Engineer: What surface does the binder cover on this target, a putative LuxR-family transcriptional regulator from Legionella?

The target sequence is MGNNKPNRKQLAEIQALLSDIWIKQPISIDLHLSQQEKQCLYLSAQGKKFKEIANHLNVSQREISQYRQSILQKLKCKTINSAIIVGIRYGEIKAEDLLAAG

The starting minibinder is SSRLERIFRILARLAGSGDARDQLDVFYIMFRVAFPELSIDAIEKNPSAVYRFFRRLLKQADKAKRRIRKLSSEDRRRFERFVRRARRIARILQ

In silico complex, binder last:
Amino acid sequence: MGNNKPNRKQLAEIQALLSDIWIKQPISIDLHLSQQEKQCLYLSAQGKKFKEIANHLNVSQREISQYRQSILQKLKCKTINSAIIVGIRYGEIKAEDLLAAG
Amino acid sequence: SSRLERIFRILARLAGSGDARDQLDVFYIMFRVAFPELSIDAIEKNPSAVYRFFRRLLKQADKAKRRIRKLSSEDRRRFERFVRRARRIARILQ
Repeated sequence: MGNNKPNRKQLAEIQALLSDIWIKQPISIDLHLSQQEKQCLYLSAQGKKFKEIANHLNVSQREISQYRQSILQKLKCKTINSAIIVGIRYGEIKAEDLLAAG
Repeated sequence: SSRLERIFRILARLAGSGDARDQLDVFYIMFRVAFPELSIDAIEKNPSAVYRFFRRLLKQADKAKRRIRKLSSEDRRRFERFVRRARRIARILQ
């Protein structure tokens, strides 16, 4: 078992490994999601239900259903969970912001 | 704080309901999100947190393993190389 703090040799090895495995940025395309559609994706990713999303955005649950259908059509996805992933992949929403709507 | 860990919990949940491509995309998104925060300074400040991050990443990679076989040979080799390097980092920080 190593100690909790790596030594200089171990740090240099870790830095070399990190540099070598850098993954390319996701390809960003213009998907034209509205701000409300992006917010719907963020709140869905946080696990919020239809009613909670509608209350948060101050719109009806019918409007949330329409936003979700529009998102799925624009991103060519069958589920909202896939749409969240695709939205992050193309840069329409940011994984770093998934906690922001708290 | 575990802001990164909370983001990873969301991404892991999304991958659990997705197909092989979704799982691979989530795997790369997790690494992309974490890379700016995996500086040497961050590792020196809290190596245990960085270790837990790589353990979670490797757990997600194991769940995707059988579905990765449906990808091109190039994508599989890149994934396997990535996993080997992530495993090495986790062992150093263990």

Analyst: It covers mostly nonpolar patches: the target's N-terminal helix, around L11, I14, L17 and L18, and its C-terminal helices, around I85, I88, L98 and L99. The structures and binding effects here are all computed, so they are informed guesses rather than measurements.

Engineer: The first design is I10L/D25Y/I89Y. Binder I10 touches target A45 and L98, D25 rests on target I85 and pairs with R89, and I89 meets target I14, L17 and L18. Would these edits change predicted binding?

Analyst: Yes, it is predicted to be far weaker, with no reliable bound arrangement. Losing the salt bridge and crowding a nonpolar patch with tyrosine are both plausible causes, but the edits can't be separated.

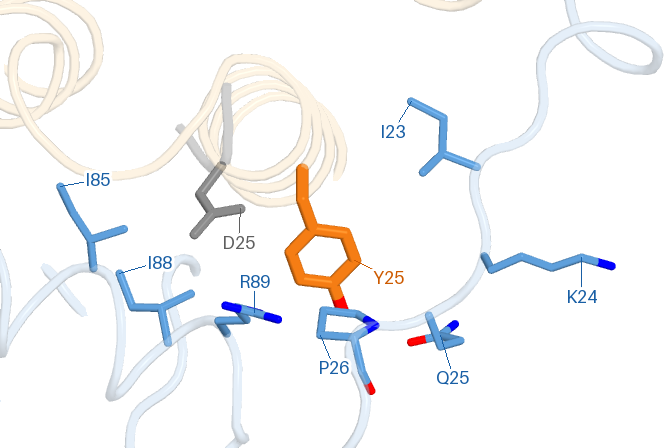
D25Y on the earlier pose near target I85, I88 and R89, with the old side chain gray, the new one orange and target residues blue. Here and below, any dashes link polar atoms that lie close in one sampled model; the text follows the consensus of the predictions, so the two can differ.

Engineer: What's the verdict on R21K/V26E/I29P? Binder R21 lies near the target's like-charged R89, while V26 and I29 touch target I85 and I88, respectively.

Analyst: Unfavorable: much weaker predicted binding, and no dependable pose. Proline could disrupt the binder's second helix, and glutamate puts a charge against isoleucine. Either might suffice.

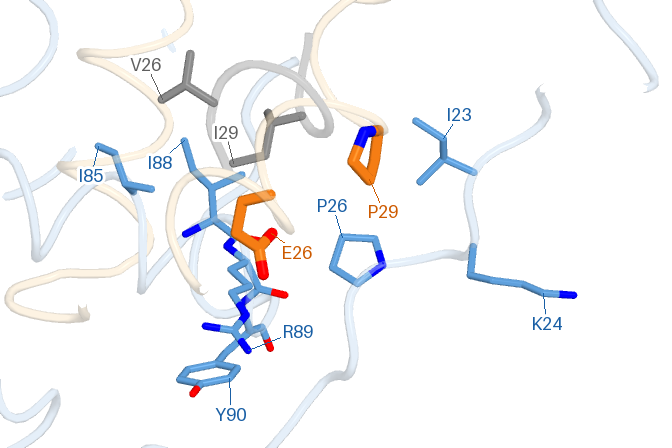
I29P and V26E on the earlier pose, near target I85, I88 and R89.

Engineer: Binder I7 lies against target E96 and L99. Would I7V make a stronger or weaker binder?

Analyst: Neither; the prediction is comparable, so the starting design stays. Valine has no steady target contact, but binder D22 gains a salt bridge to target R89 and R13 adds hydrogen bonds, perhaps offsetting the losses.

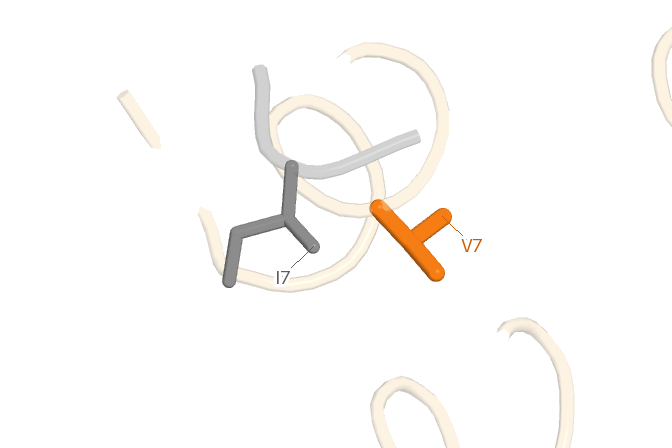
I7V, with no target residue close enough to draw.

Engineer: Binder A34 has no steady contact with the target. Does A34L push affinity up or down?

Analyst: Up, in the prediction, and this becomes the running best. Leucine makes no steady contact either. Elsewhere, binder R3 trades a backbone hydrogen bond for a salt bridge with target E96, I7 reaches target A95, and I10 and R13 leave target A45. The benefit seems indirect, possibly from better packing within the binder.

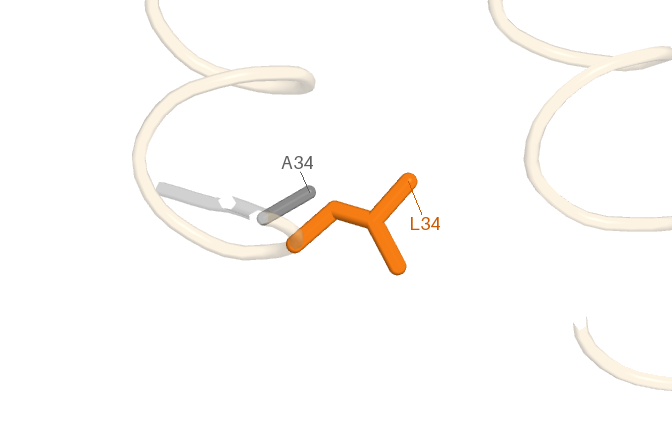
A34L, with no target residue near enough to show.

Engineer: Binder L14 nestles against target N81, I85 and L98. Would L14K bind better or worse than the running best?

Analyst: Far worse, as modelled, with no convincing placement on the target. A largely nonpolar site probably can't repay the cost of stripping water from lysine's charge.

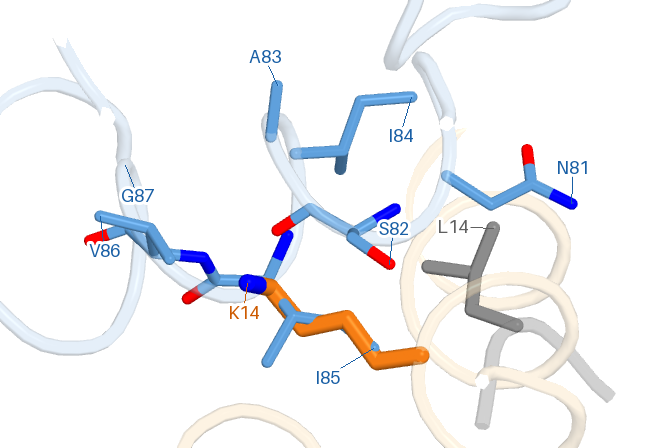
L14K on the earlier pose, near target N81, I84 and I85.

Engineer: Binder R3 touches target L99 and forms that salt bridge with E96. True or false: R3A would favor binding.

Analyst: False; it is predicted to disfavor binding heavily. Alanine only grazes target L99 and cannot pair with E96. Arginine likely contributes through both its long carbon chain and its charge.

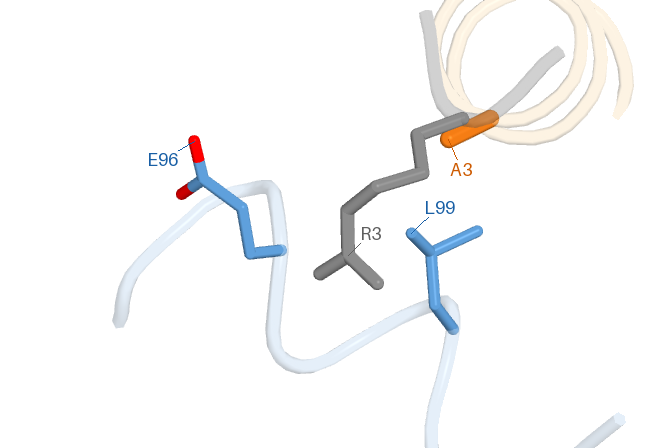
R3A beside target E96 and L99.

Engineer: Next is Y28R/F54E/R85I. Binder Y28 leans on target R89, F54 brushes target L18, and R85 touches target L17 and salt-bridges to D20. Would binding differ from the running best?

Analyst: Yes, it is computed to be much weaker. The pose shifts: binder R28 hydrogen-bonds to the backbone of target D20 and I21, binder I85 meets target L17 and I21, and E54 has no steady contact. Binder R3 and I7 lose interactions with target E96. A charge replacing the mostly inward-facing F54 could unsettle the fold, though no edit is isolated.

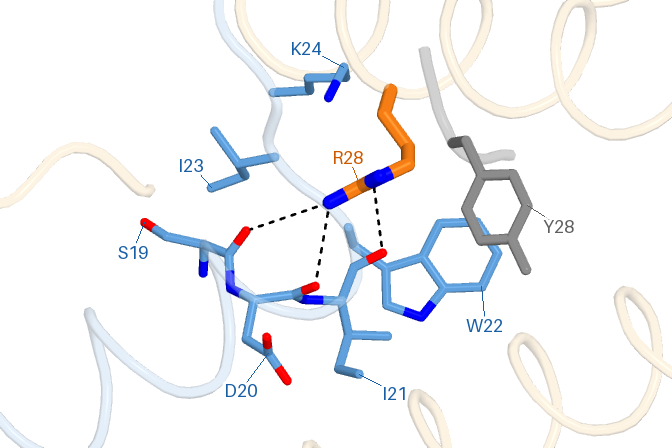
Y28R near target D20, I21, W22 and I23.

Engineer: What's the verdict on I29D/F82Y/Q94Y? Binder I29 sits on target I88 and R89, F82 on target W22 and I23, and Q94 skims the target's N-terminus.

Analyst: Unfavorable: predicted binding drops sharply and no credible pose emerges. Aspartate suits the nonpolar target I88 poorly, even with R89 nearby, but the tyrosines may share the blame.

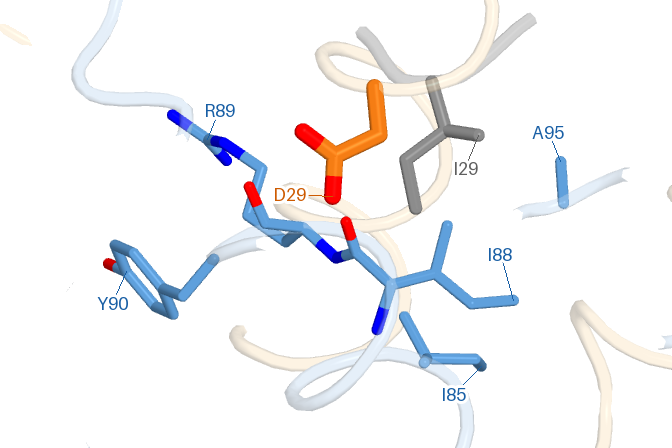
I29D on the earlier pose, near target I85, I88 and R89.

Engineer: Would D25Q/I29D/I89V be stronger or weaker? Binder D25 touches target I85 and pairs with R89, I29 meets target I88 and R89, and I89 covers target I14, L17 and L18.

Analyst: Much weaker in the prediction, again without a trustworthy pose. I29D recurs, which makes it a suspect, but this design also gives up a charge pair and shortens a central nonpolar side chain.

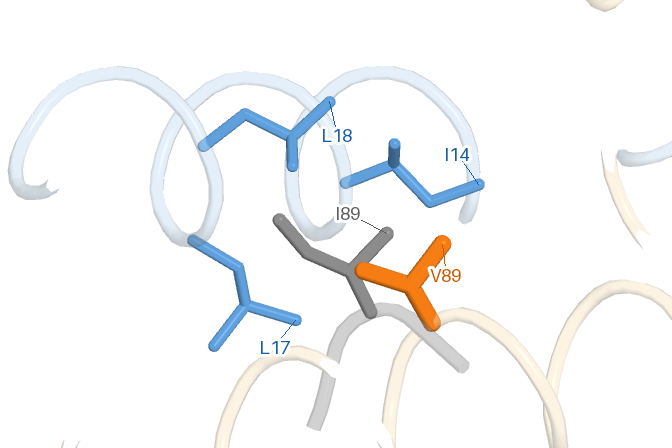
I89V beside target I14, L17 and L18.

Engineer: Does L14M push affinity up or down? That binder leucine contacts target N81, I85 and L98.

Analyst: Predicted affinity goes down. Methionine keeps target N81 and I85 and reaches I84, but loses L98, while binder R32 loses its hydrogen bond to the backbone of target I88. Staying nonpolar seems to cost less than lysine does, yet leucine's branched shape apparently fits best.

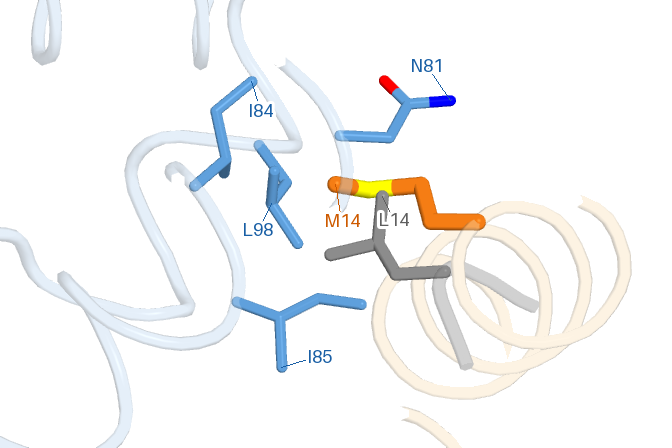
L14M among target N81, I84, I85 and L98.

Engineer: Binder F35 makes only glancing contact with target L18. Would F35H bind better or worse?

Analyst: Worse than the running best, by prediction. Histidine settles against target W22, as does binder F31, while binder F82 loses that contact. A smaller, more polar ring may suit this greasy neighborhood less well.

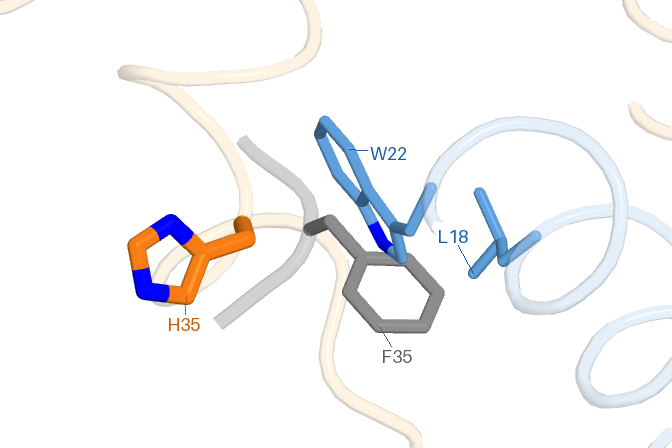
F35H near target L18 and W22.

Engineer: Binder I40 rests on target L11 and Q15. True or false: I40Q would favor binding.

Analyst: False; modelled binding is far weaker. Glutamine touches the same residues, so the local contacts don't explain the size of the drop. An amide may simply be a poor cover for target L11.

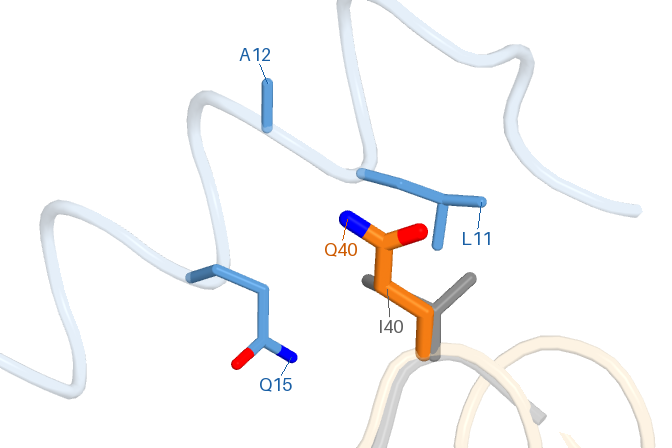
I40Q beside target L11, A12 and Q15.

Engineer: Would L14K/S48R/F82M change binding? Binder L14 contacts target N81, I85 and L98, S48 touches target N3, and F82 lies on target W22 and I23.

Analyst: Yes, it is expected to be far weaker. Lysine hydrogen-bonds to target N81 and touches I84 and I85, but loses L98. Binder R48 grazes target M1, and M82 keeps only target I23. Given its result alone, L14K is the likeliest cause, despite the hydrogen bond.

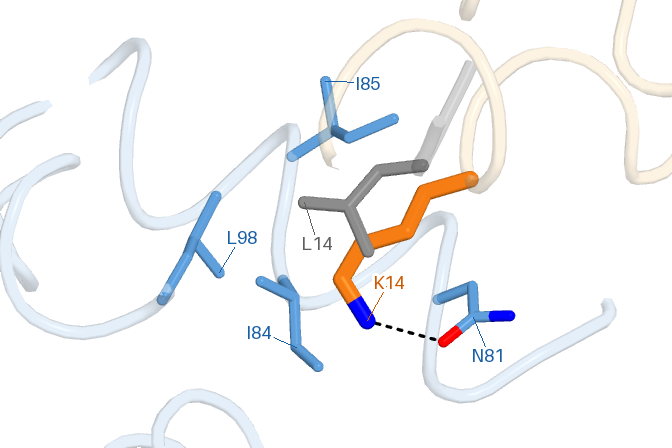
L14K among target N81, I84, I85 and L98.

Engineer: Binder R85 touches target L17 and forms a salt bridge with D20. What's the verdict on R85V?

Analyst: Indifferent: no real change in predicted binding, and the edit isn't kept. Valine contacts target L17 and I21, so nonpolar packing may compensate for the salt bridge. That also suggests R85I wasn't the main problem in Y28R/F54E/R85I.

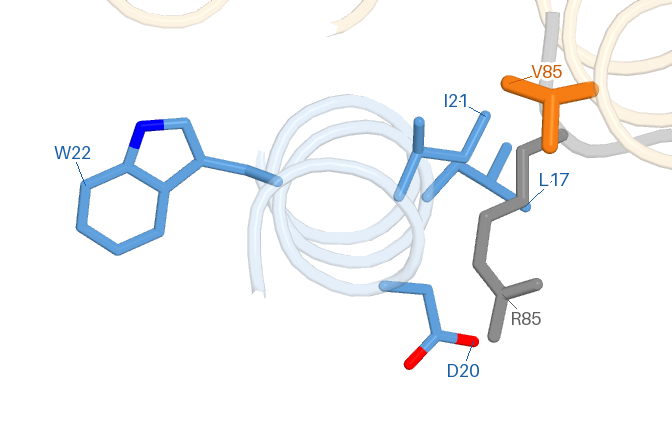
R85V near target L17, D20 and I21.

Engineer: Binder R6 lies against target L99. Would R6W give a stronger or weaker binder?

Analyst: A much weaker one, as computed. Tryptophan finds no steady contact and the pose moves, costing binder R3 its salt bridge and I7 its contacts with target A95 and E96. The rigid ring probably can't follow this surface as a flexible arginine does.

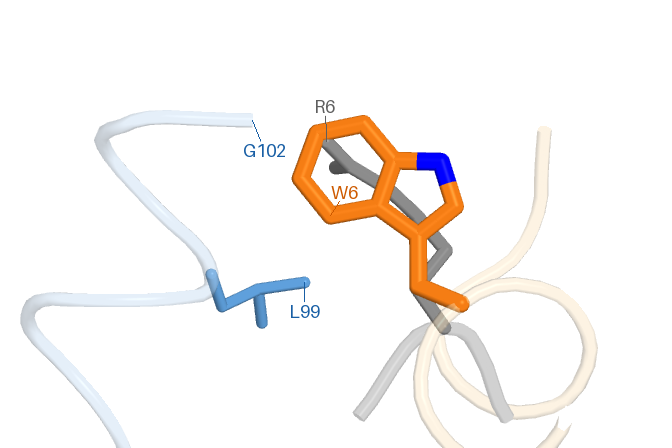
R6W near target L99 and G102.

Engineer: Does S17A/S48R/F82M push affinity up or down? In the running best, binder S17 has no steady contact, S48 touches target N3, and F82 meets target W22 and I23.

Analyst: Predicted affinity goes up, and these edits join A34L in the running best. Binder A17 still has no steady contact, R48 brushes target G2, and M82 just reaches target I21. These contacts don't explain the gain, and no single edit earns the credit. The result does further implicate lysine in L14K/S48R/F82M.

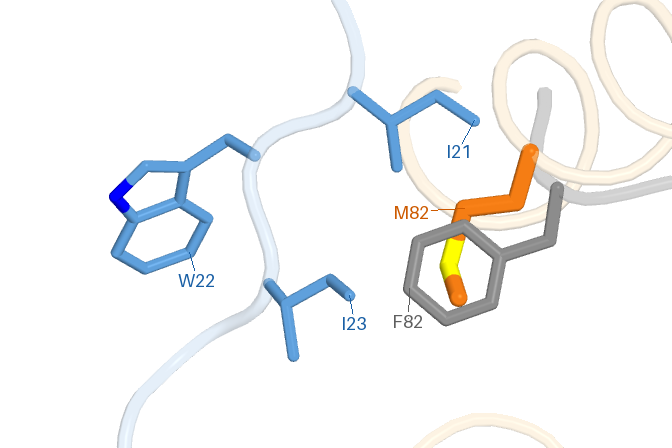
F82M near target I21, W22 and I23.

Engineer: Binder F35 now sits firmly on target L18. Would F35R bind better or worse than this running best?

Analyst: Far worse, the prediction says. Arginine makes no steady contact, and a new hydrogen bond from binder L38's backbone to target Q15 doesn't compensate. Together with F35H, this suggests the position needs a nonpolar side chain.

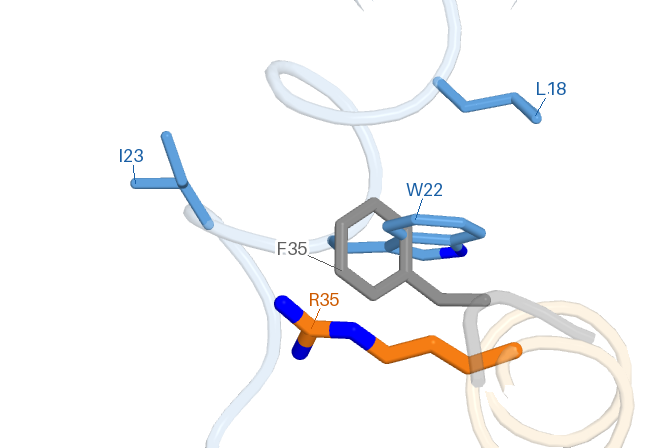
F35R near target L18, W22 and I23.

Engineer: Binder A15 only just reaches target I85. True or false: A15D would favor binding.

Analyst: False; it is predicted to weaken binding greatly. Aspartate makes no steady contact and the pose shifts. Binder R13 gains hydrogen bonds, but binder L11 and L14 both leave target L98. A charge beside this nonpolar cluster probably displaces the first helix.

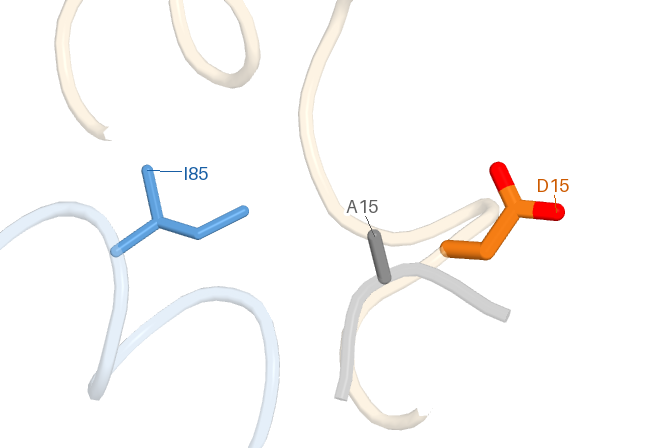
A15D near target I85.

Engineer: Which design comes out best overall?

Analyst: The one carrying S17A/A34L/S48R/F82M, which is predicted to bind far better than the start, with a confidently modelled interface.

Its sequence is SSRLERIFRILARLAGAGDARDQLDVFYIMFRVLFPELSIDAIEKNPRAVYRFFRRLLKQADKAKRRIRKLSSEDRRRFERMVRRARRIARILQ

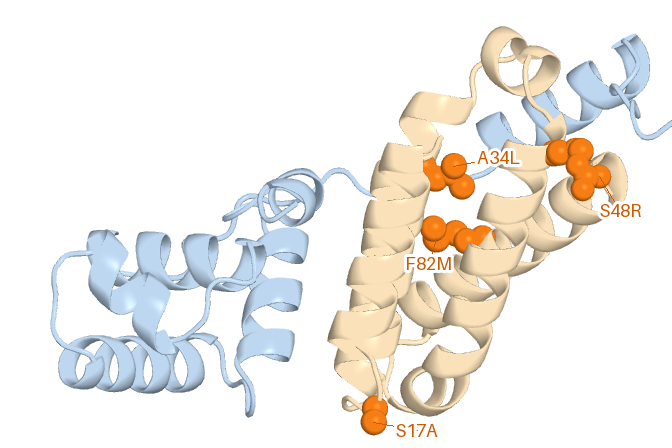
The final complex, with the target pale blue, the binder pale orange and side chains that differ from the start as orange spheres.

Engineer: So what does this target want from a binder?

Analyst: The predictions favor nonpolar cover on both patches. The clearest preferences are for binder L14 against target I85 and L98, F35 against target L18, and I40 against target L11. Binder I29 on target I88, and I89 on target I14, L17 and L18, also look central, though they change only alongside other edits.

Around that cover, the predictions favor arginines at binder positions 3 and 6, beside target L99, and probably the pairing of binder D25 with target R89. Binder positions 7 and 85 tolerate valine. The predicted gains come from positions with little direct contact, including leucine at 34, so the binder's own packing may matter too.

The changes to avoid are charged or polar replacements at binder positions 14, 15, 35 and 40, even methionine at 14, alanine at 3 and tryptophan at 6. In these predictions, new hydrogen bonds don't make up for disturbed nonpolar packing.